This site on N-acetylglucosamine kinase from Flavobacteriaceae poses a problem of mixed chemistry. Its helices and strands present nonpolar side chains interspersed with acids and bases, so a binder must cover greasy surface while accommodating charges of both signs. The starting design was a 65-residue minibinder that met the site with two helices. All structures and outcomes here were computed by prediction, not measured.

Target sequence: MILITDSGSTKCDWIALDNDGNQLFKSRTKGMNPAILTLEQLEDRINESSELIASKEKVEKIFFYGAGCGTEKPRLALQNLLENYFQQANEVVVKEDTAAAVYAAVGDRQVLFVF

Starting binder: SPLMMAIARLEGERARLIAEIREALREYRRAGGEERERIRRRIRELLDELKAVMIVLEVHKYLAQ

The predicted pose of the binder on its target:
């Protein structure tokens, strides 16, 4: 199972894929920003999802994209939390939010007036 | 391969969403009142979809190398 995560400060979307890229489930939790939340709060938010709890030992890879992950200390703390929670994971990647890349892909500065 | 076929599908979805967003932005520039707010909400939804597609696509490309 491959876990893909798209987190803002308010909400966090979790997408589970098989190795062929087929969606197994999608779950939503509260936001997972490690720059403003403690490790205990982050873990509590993961535990709000029954799908994530049921998947604890099935997750082999995690690709986490989120707010607050641009700074090394919160990013590494979140990576460590995910590795300890999903103990079968052999690859955990944590990156900052991709919103800027989305705006660049659209290529129209007027998109900024909508946010 | 299943992974490469998924990449091709996701590239098509990305291109379609970008085209839809650009069209919706053009309509937004010409709209007012309630119509303008409805188009704003639609653009936000399309941007959320595009972000999800781009993340999933990036991961698929990483796994394929």
């Amino acid at each position: 199972m491959i876990l893909i995560t798209d987190s803002g400060s308010t909400k966090c979307d979790w997408i589970a894929l098989d190795n062929d890229g087929n969606q197994l489930f999608k779950s939503r939790t509260k936001g997972m920003n490690p720059a403003i939340l403690t490790l205990e709060q982050l873990e509590d938010r993961i535990n709000e999802s029954s799908e994530l709890i049921a998947s604890k030992e099935k997750v082999e890879k995690i690709f986490f994209y989120g707010a607050g992950c641009g700074t090394e200390k919160p990013r590494l703390a979140l990576q460590n939390l995910l590795e300890n929670y999903f103990q079968q994971a052999n690859e955990v990647v944590v990156k900052e939010d991709t919103a800027a890349a989305v705006y660049a892909a659209v290529g129209d500065r007027q998109v900024l007036f909508v946010f | 391969s299943p992974l490469m076929m998924a990449i091709a599908r996701l590239e098509g979805e990305r291109a379609r969403l970008i085209a839809e967003i650009r069209e919706a932005l053009r309509e937004y520039r010409r709209a007012g009142g309630e119509e303008r707010e409805r188009i704003r909400r639609r653009i936000r939804e399309l941007l959320d979809e595009l972000k999800a597609v781009m993340i999933v696509l990036e991961v698929h490309k990483y796994l394929a190398q």

## Design 1: Y62F

The binder's Tyr62 lay against the target's Phe63 and Glu91, hydrogen bonding to the latter. With phenylalanine, predicted affinity was essentially unchanged. The ring kept both neighbors, although that hydrogen bond disappeared, as did one from binder Glu58 to target Tyr65. The hydroxyl seemed dispensable, but the starting design remained the running best.

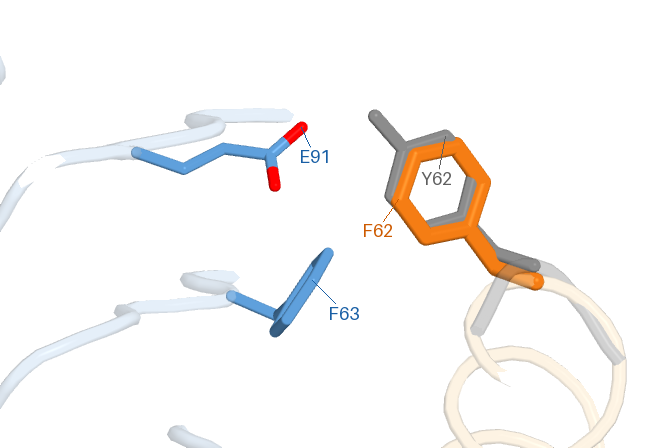
Y62F beside target Phe63 and Glu91, with the old side chain gray, the new one orange and target residues blue. Throughout, dashed lines are the polar contacts of just the one model drawn; the description keeps to bonds found in a majority of the models.

## Design 2: P2K

Pro2, at the start of the binder's first helix, touched Asp20 in a target loop. Lysine was predicted to be tolerated, without benefit. It touched the same aspartate but formed no salt bridge, and was not kept.

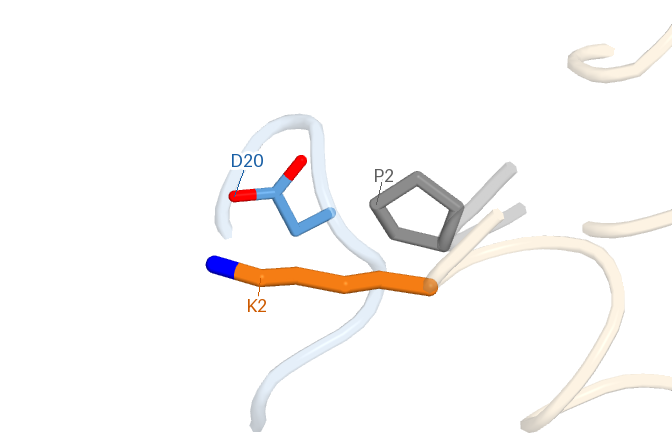
P2K with target Asp20.

## Design 3: R22S

Arg22 in the first helix rested on the target's Val106 and hydrogen bonded to its backbone. The serine design performed comparably in silico. Serine made no persistent target contact, suggesting that the arginine's interactions contributed little. Arg22 stayed.

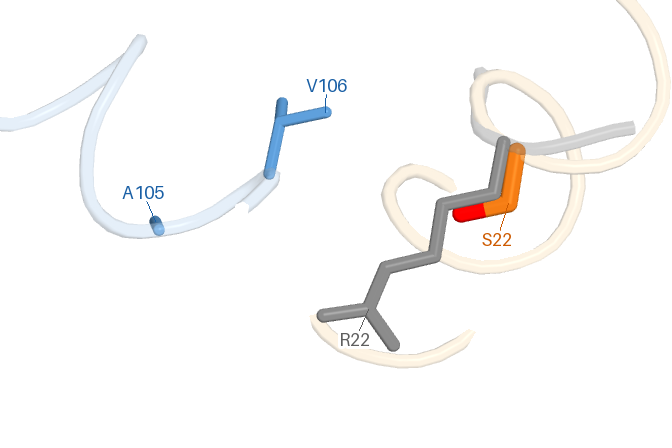
R22S near target Ala105 and Val106.

## Design 4: R29H

Farther along that helix, Arg29 formed a salt bridge with the target's Asp108 and a hydrogen bond with its Gln110. Histidine left predicted binding about level and was not adopted. It preserved the Gln110 interactions but lost the salt bridge, which perhaps gained little in competition with water.

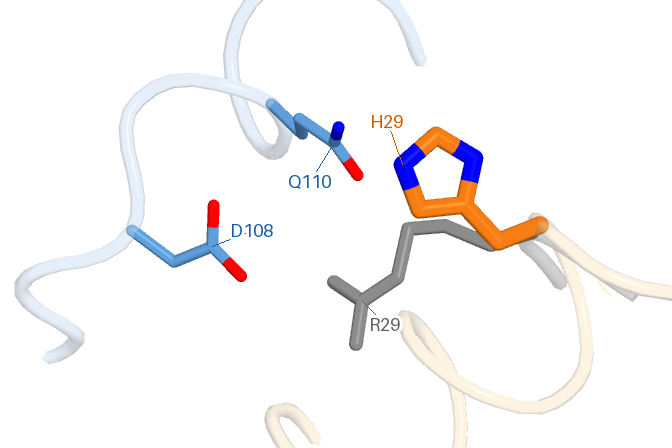
R29H with target Asp108 and Gln110.

## Design 5: Y28L

Tyr28, also in the first helix, only grazed the target's Phe113. Leucine was predicted to boost binding, and this design became the running best. Leu28 itself merely brushed target Val114, but binder Arg44 gained contact with that valine. The benefit may have been indirect, with the smaller side chain letting a neighbor settle.

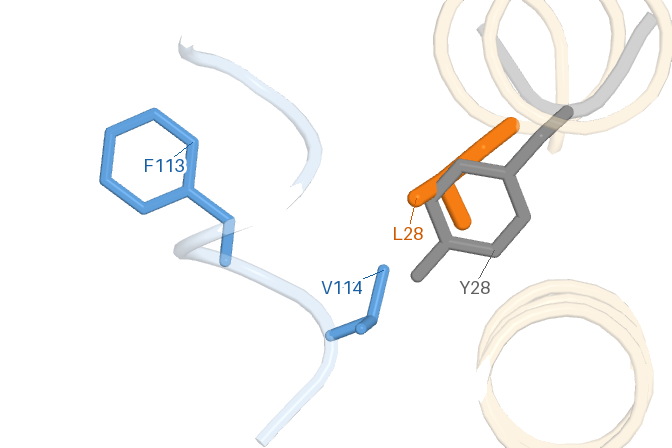
Y28L near target Phe113 and Val114.

## Design 6: L47Q

Leu47, in the second helix, nestled against the target's Tyr103, Val111 and Phe115. With glutamine, predicted affinity fell sharply. Gln47 still reached Val111 and Phe115 but lost Tyr103, and binder Arg44 lost its nonpolar contact with Val114. A polar amide probably paid to shed water in a pocket offering little in return.

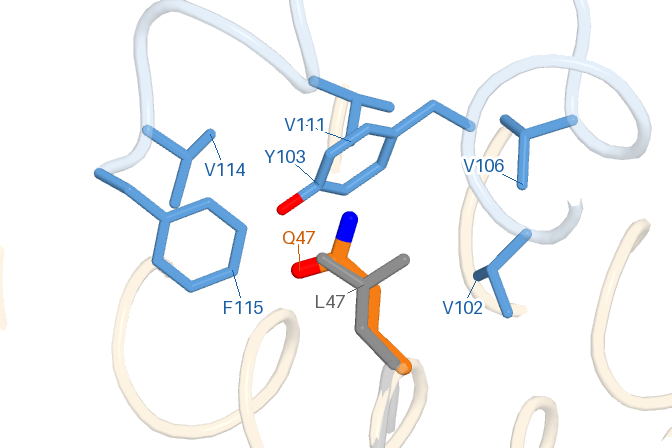
L47Q among target Val102, Tyr103, Val106, Val111, Val114 and Phe115.

## Design 7: V59Y

The binder's Val59 sat on Ile4 and Phe63 in the target's strands. The tyrosine design underperformed in silico. The ring additionally reached target Ile2 and Leu17, but three binder neighbors suffered: Val56 lost Ile4, Tyr62 lost Phe63, and Glu58 lost its salt bridge with Lys95. The added bulk apparently disturbed the surrounding fit.

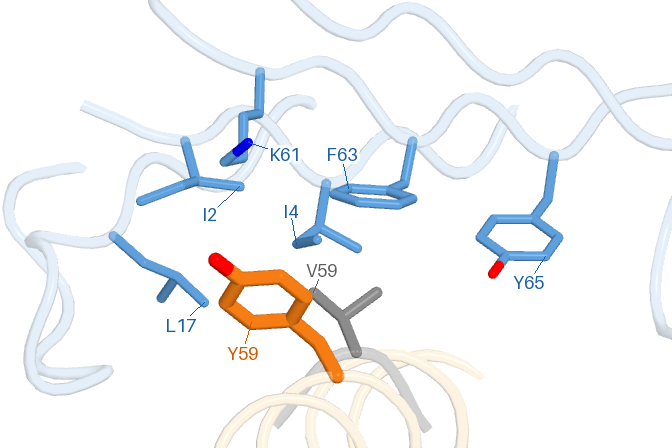
V59Y with target Ile2, Ile4, Leu17, Lys61, Phe63 and Tyr65.

## Design 8: I21V

Ile21 in the first helix leaned on the target's Val106. Valine made no appreciable difference to predicted affinity. It maintained the contact, so the extra carbon seemed unnecessary, though Ile21 was retained.

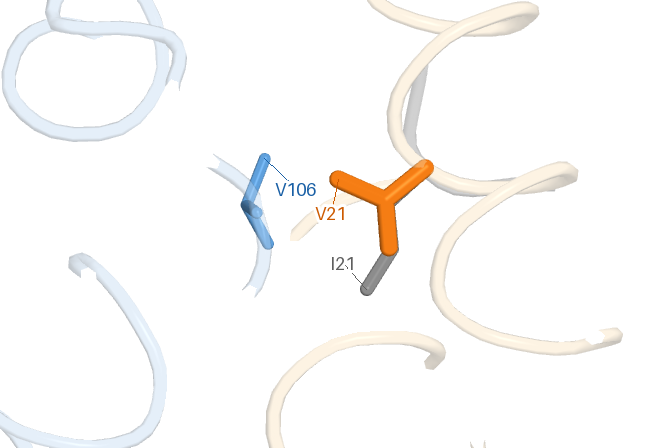
I21V with target Val106.

## Design 9: A52K

Ala52 in the second helix scarcely reached the target's Asp6. The lysine design was predicted to bind more tightly and became the running best. Lys52 formed salt bridges with target Asp6 and Asp13. These attractions presumably outweighed its proximity to the target's positive Lys11 and Arg28, and the new approach of binder Asp48 to the same two acids.

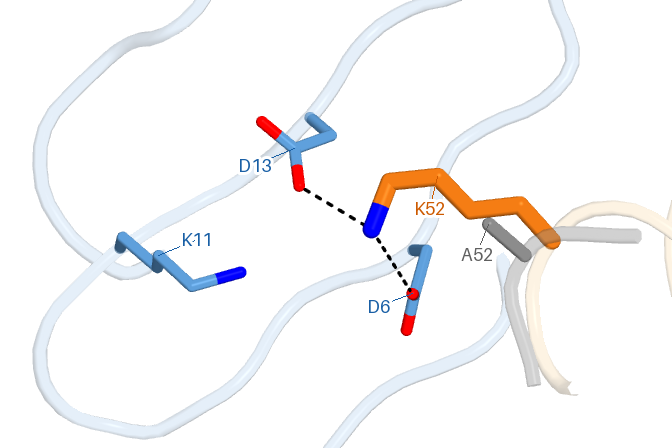
A52K with target Asp6, Lys11 and Asp13.

## Design 10: E58D

The binder's Glu58 lay against target Tyr65, hydrogen bonded to it, and paired with target Lys95. Aspartate was predicted to be neutral and was not kept. The shorter acid preserved both polar interactions, which may explain why losing the packing against Tyr65, along with small shifts elsewhere, mattered little.

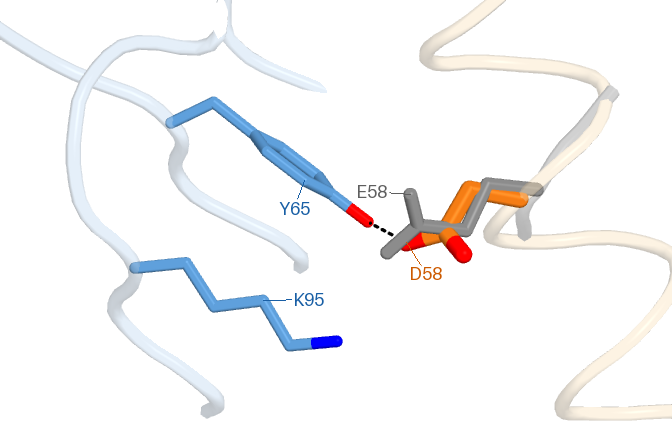
E58D with target Tyr65 and Lys95.

## Design 11: P2N

The binder's Pro2 still touched target Asp20. With asparagine, predicted affinity held steady. Asn2 made only glancing contact, again suggesting that this position carried little of the interface. Proline stayed.

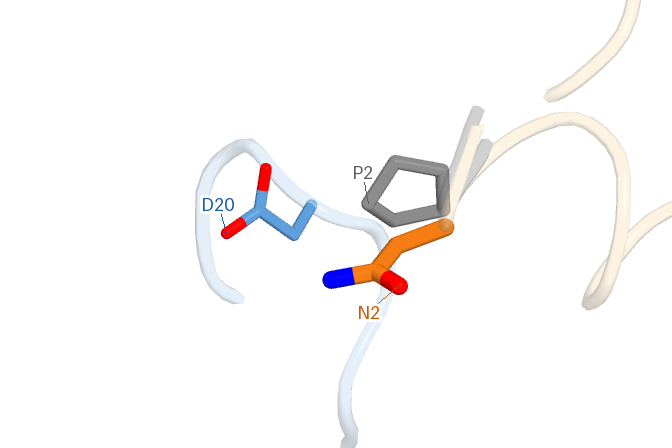
P2N with target Asp20.

## Design 12: R44H

Arg44 in the second helix lay along the target's Val114 and Phe115 and hydrogen bonded to the Val114 backbone. Histidine was predicted to diminish binding. It retained only Phe115, with which binder Leu47 now lost contact. The short ring probably could not match arginine's combination of reach and hydrogen bonding.

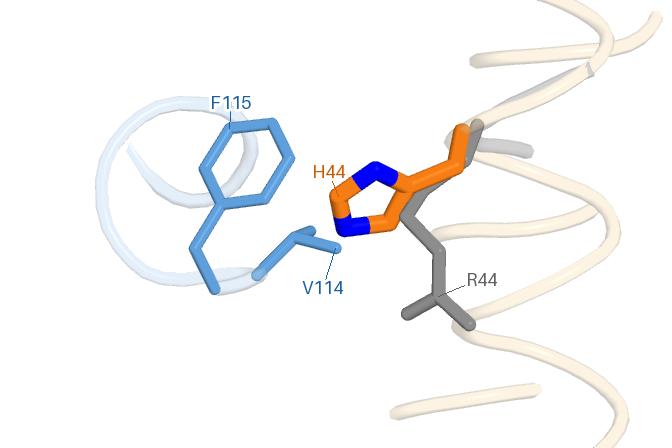
R44H with target Val114 and Phe115.

## Design 13: K51F

The binder's Lys51 touched target Val102 and formed salt bridges with Asp6 and Asp97. The phenylalanine design was predicted to bind more weakly. The ring contacted all three and added Tyr65, but could not pair with the acids. Among other shifts, binder Leu47 lost Tyr103 and Asp48 lost a salt bridge with Lys11. Covering carboxylates without a countercharge was the likely cost.

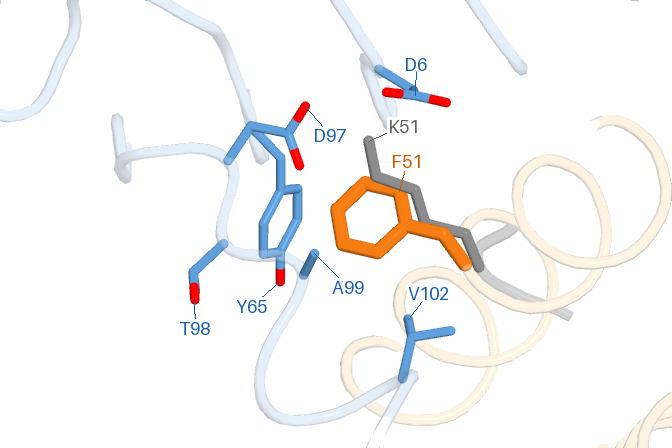
K51F among target Asp6, Tyr65, Asp97, Thr98, Ala99 and Val102.

## Design 14: L63E

Leu63, near the binder's C-terminus, rested against the target's Lys61. The glutamate design outperformed the running best in silico and replaced it. Glu63 kept the contact and added a salt bridge to Lys61, which plausibly outweighed repulsion from nearby target Glu91. Elsewhere, binder Lys52 gained contact with Ile15, while His60 left Gly21.

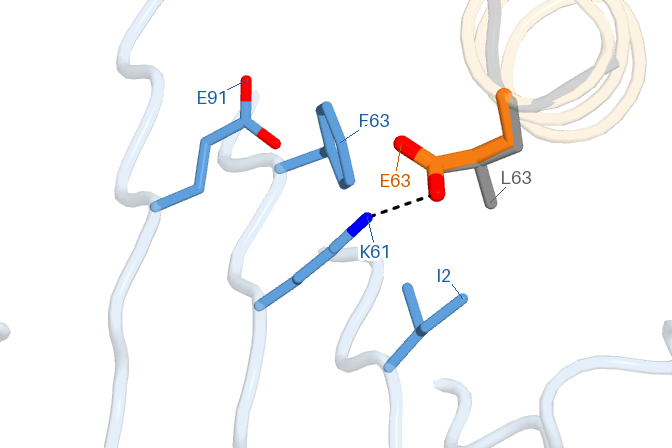
L63E with target Ile2, Lys61, Phe63 and Glu91.

## Design 15: I55V

Ile55 in the second helix touched the target's Asp6 and Tyr65. Valine was predicted to be tolerated but gave no reason to switch. It exchanged Asp6 for Thr98. Binder Lys52 lost its salt bridge with Asp6 while Asp48 gained one with target Arg28, changes that may have balanced out.

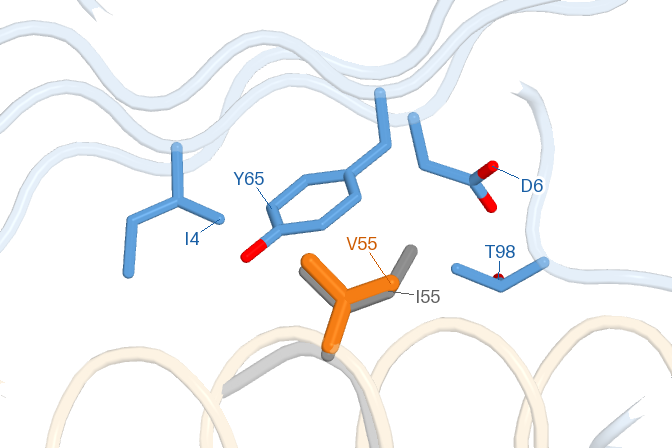
I55V with target Ile4, Asp6, Tyr65 and Thr98.

## Design 16: L28Y

The binder's Leu28 lightly brushed target Val114. Restoring the original tyrosine was predicted to be damaging, so leucine stayed. Tyr28 made fuller contact with Val114, but binder Arg44 no longer packed against it. This mirrored design 5 and supported the inference that the ring interfered with Arg44.

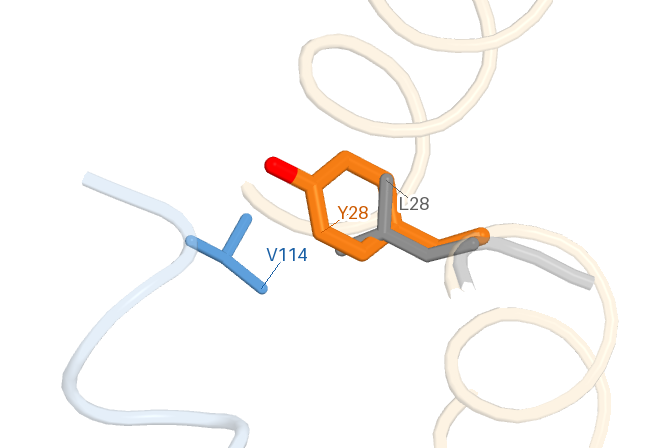
L28Y with target Val114.

## Design 17: R40K

Arg40 in the second helix touched the target's Val114 and hydrogen bonded to the Phe115 backbone. Lysine had little effect on predicted binding and was not adopted. It kept the Val114 contact without the hydrogen bond, suggesting that the bond was expendable.

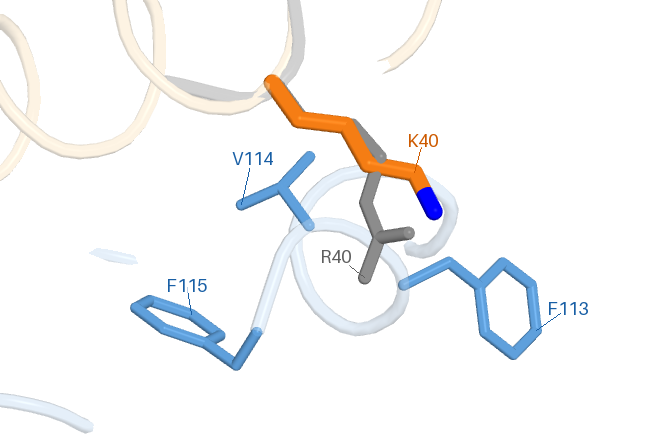
R40K with target Phe113, Val114 and Phe115.

## Design 18: L47K

The binder's Leu47 still lay among target Tyr103, Val111 and Phe115. The lysine design was predicted to bind far more weakly. Lys47 hydrogen bonded to the backbones of Val111 and Val114 but lost both aromatic partners, and binder Arg44 moved its hydrogen bond from Val114 to Phe115. As with glutamine, a polar group seemed a poor replacement for hydrocarbon here.

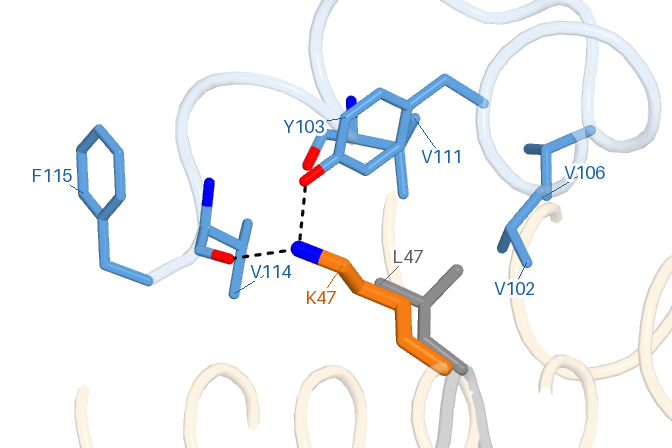
L47K among target Val102, Tyr103, Val106, Val111, Val114 and Phe115.

## Design 19: V56S

Val56 in the second helix covered Ile4 on a target strand. With serine, predicted affinity dropped steeply. Ser56 hardly reached Ile4, and new contacts from binder Ile55, His60 and Glu63 did not compensate. The small polar residue probably left this greasy patch poorly covered.

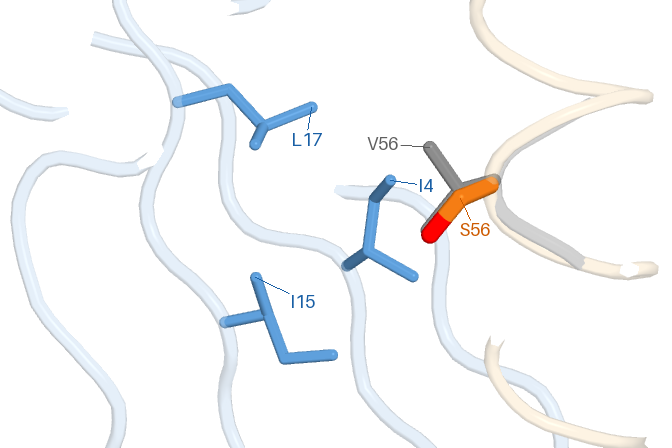
V56S with target Ile4, Ile15 and Leu17.

## The final design

Design 14 was the best overall, carrying the substitutions Y28L, A52K and L63E. It far outperformed the start in silico, and its interface was predicted with confidence.

Final binder: SPLMMAIARLEGERARLIAEIREALRELRRAGGEERERIRRRIRELLDELKKVMIVLEVHKYEAQ

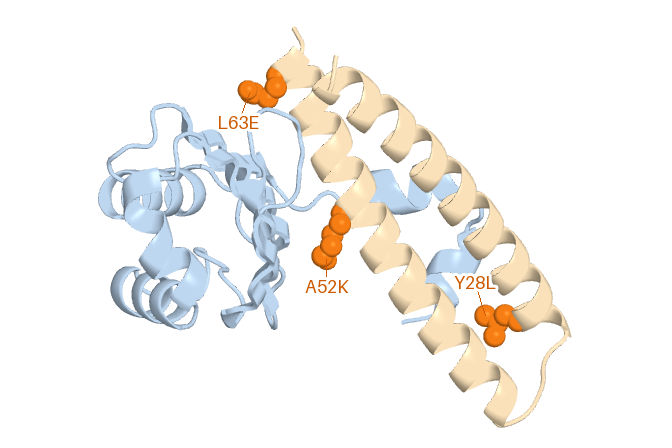
The final complex, with the target pale blue, the binder pale orange and side chains differing from the start as orange spheres.

## What the target asks of a binder

The predictions favored a second helix anchored by aliphatic side chains: Leu47 against the target's Tyr103, Val111 and Phe115, and Val56 and Val59 over its Ile4. Polar replacements at 47 and 56 carried the largest predicted penalties, and a bulky ring at 59 was also disfavored.

Around those anchors, the predictions favored complementary charge: lysines at binder positions 51 and 52 for the target's Asp6, Asp13 and Asp97, and glutamate at 63 for its Lys61. They also favored the long Arg44 along target Val114, with leucine rather than tyrosine at binder position 28.

Binder positions 2, 21, 22, 29, 40, 55, 58 and 62 accepted the substitutions tried with little predicted change. Extra contacts alone were a poor guide: aromatic rings at 28, 51 and 59 each touched more of the target, yet lowered predicted affinity.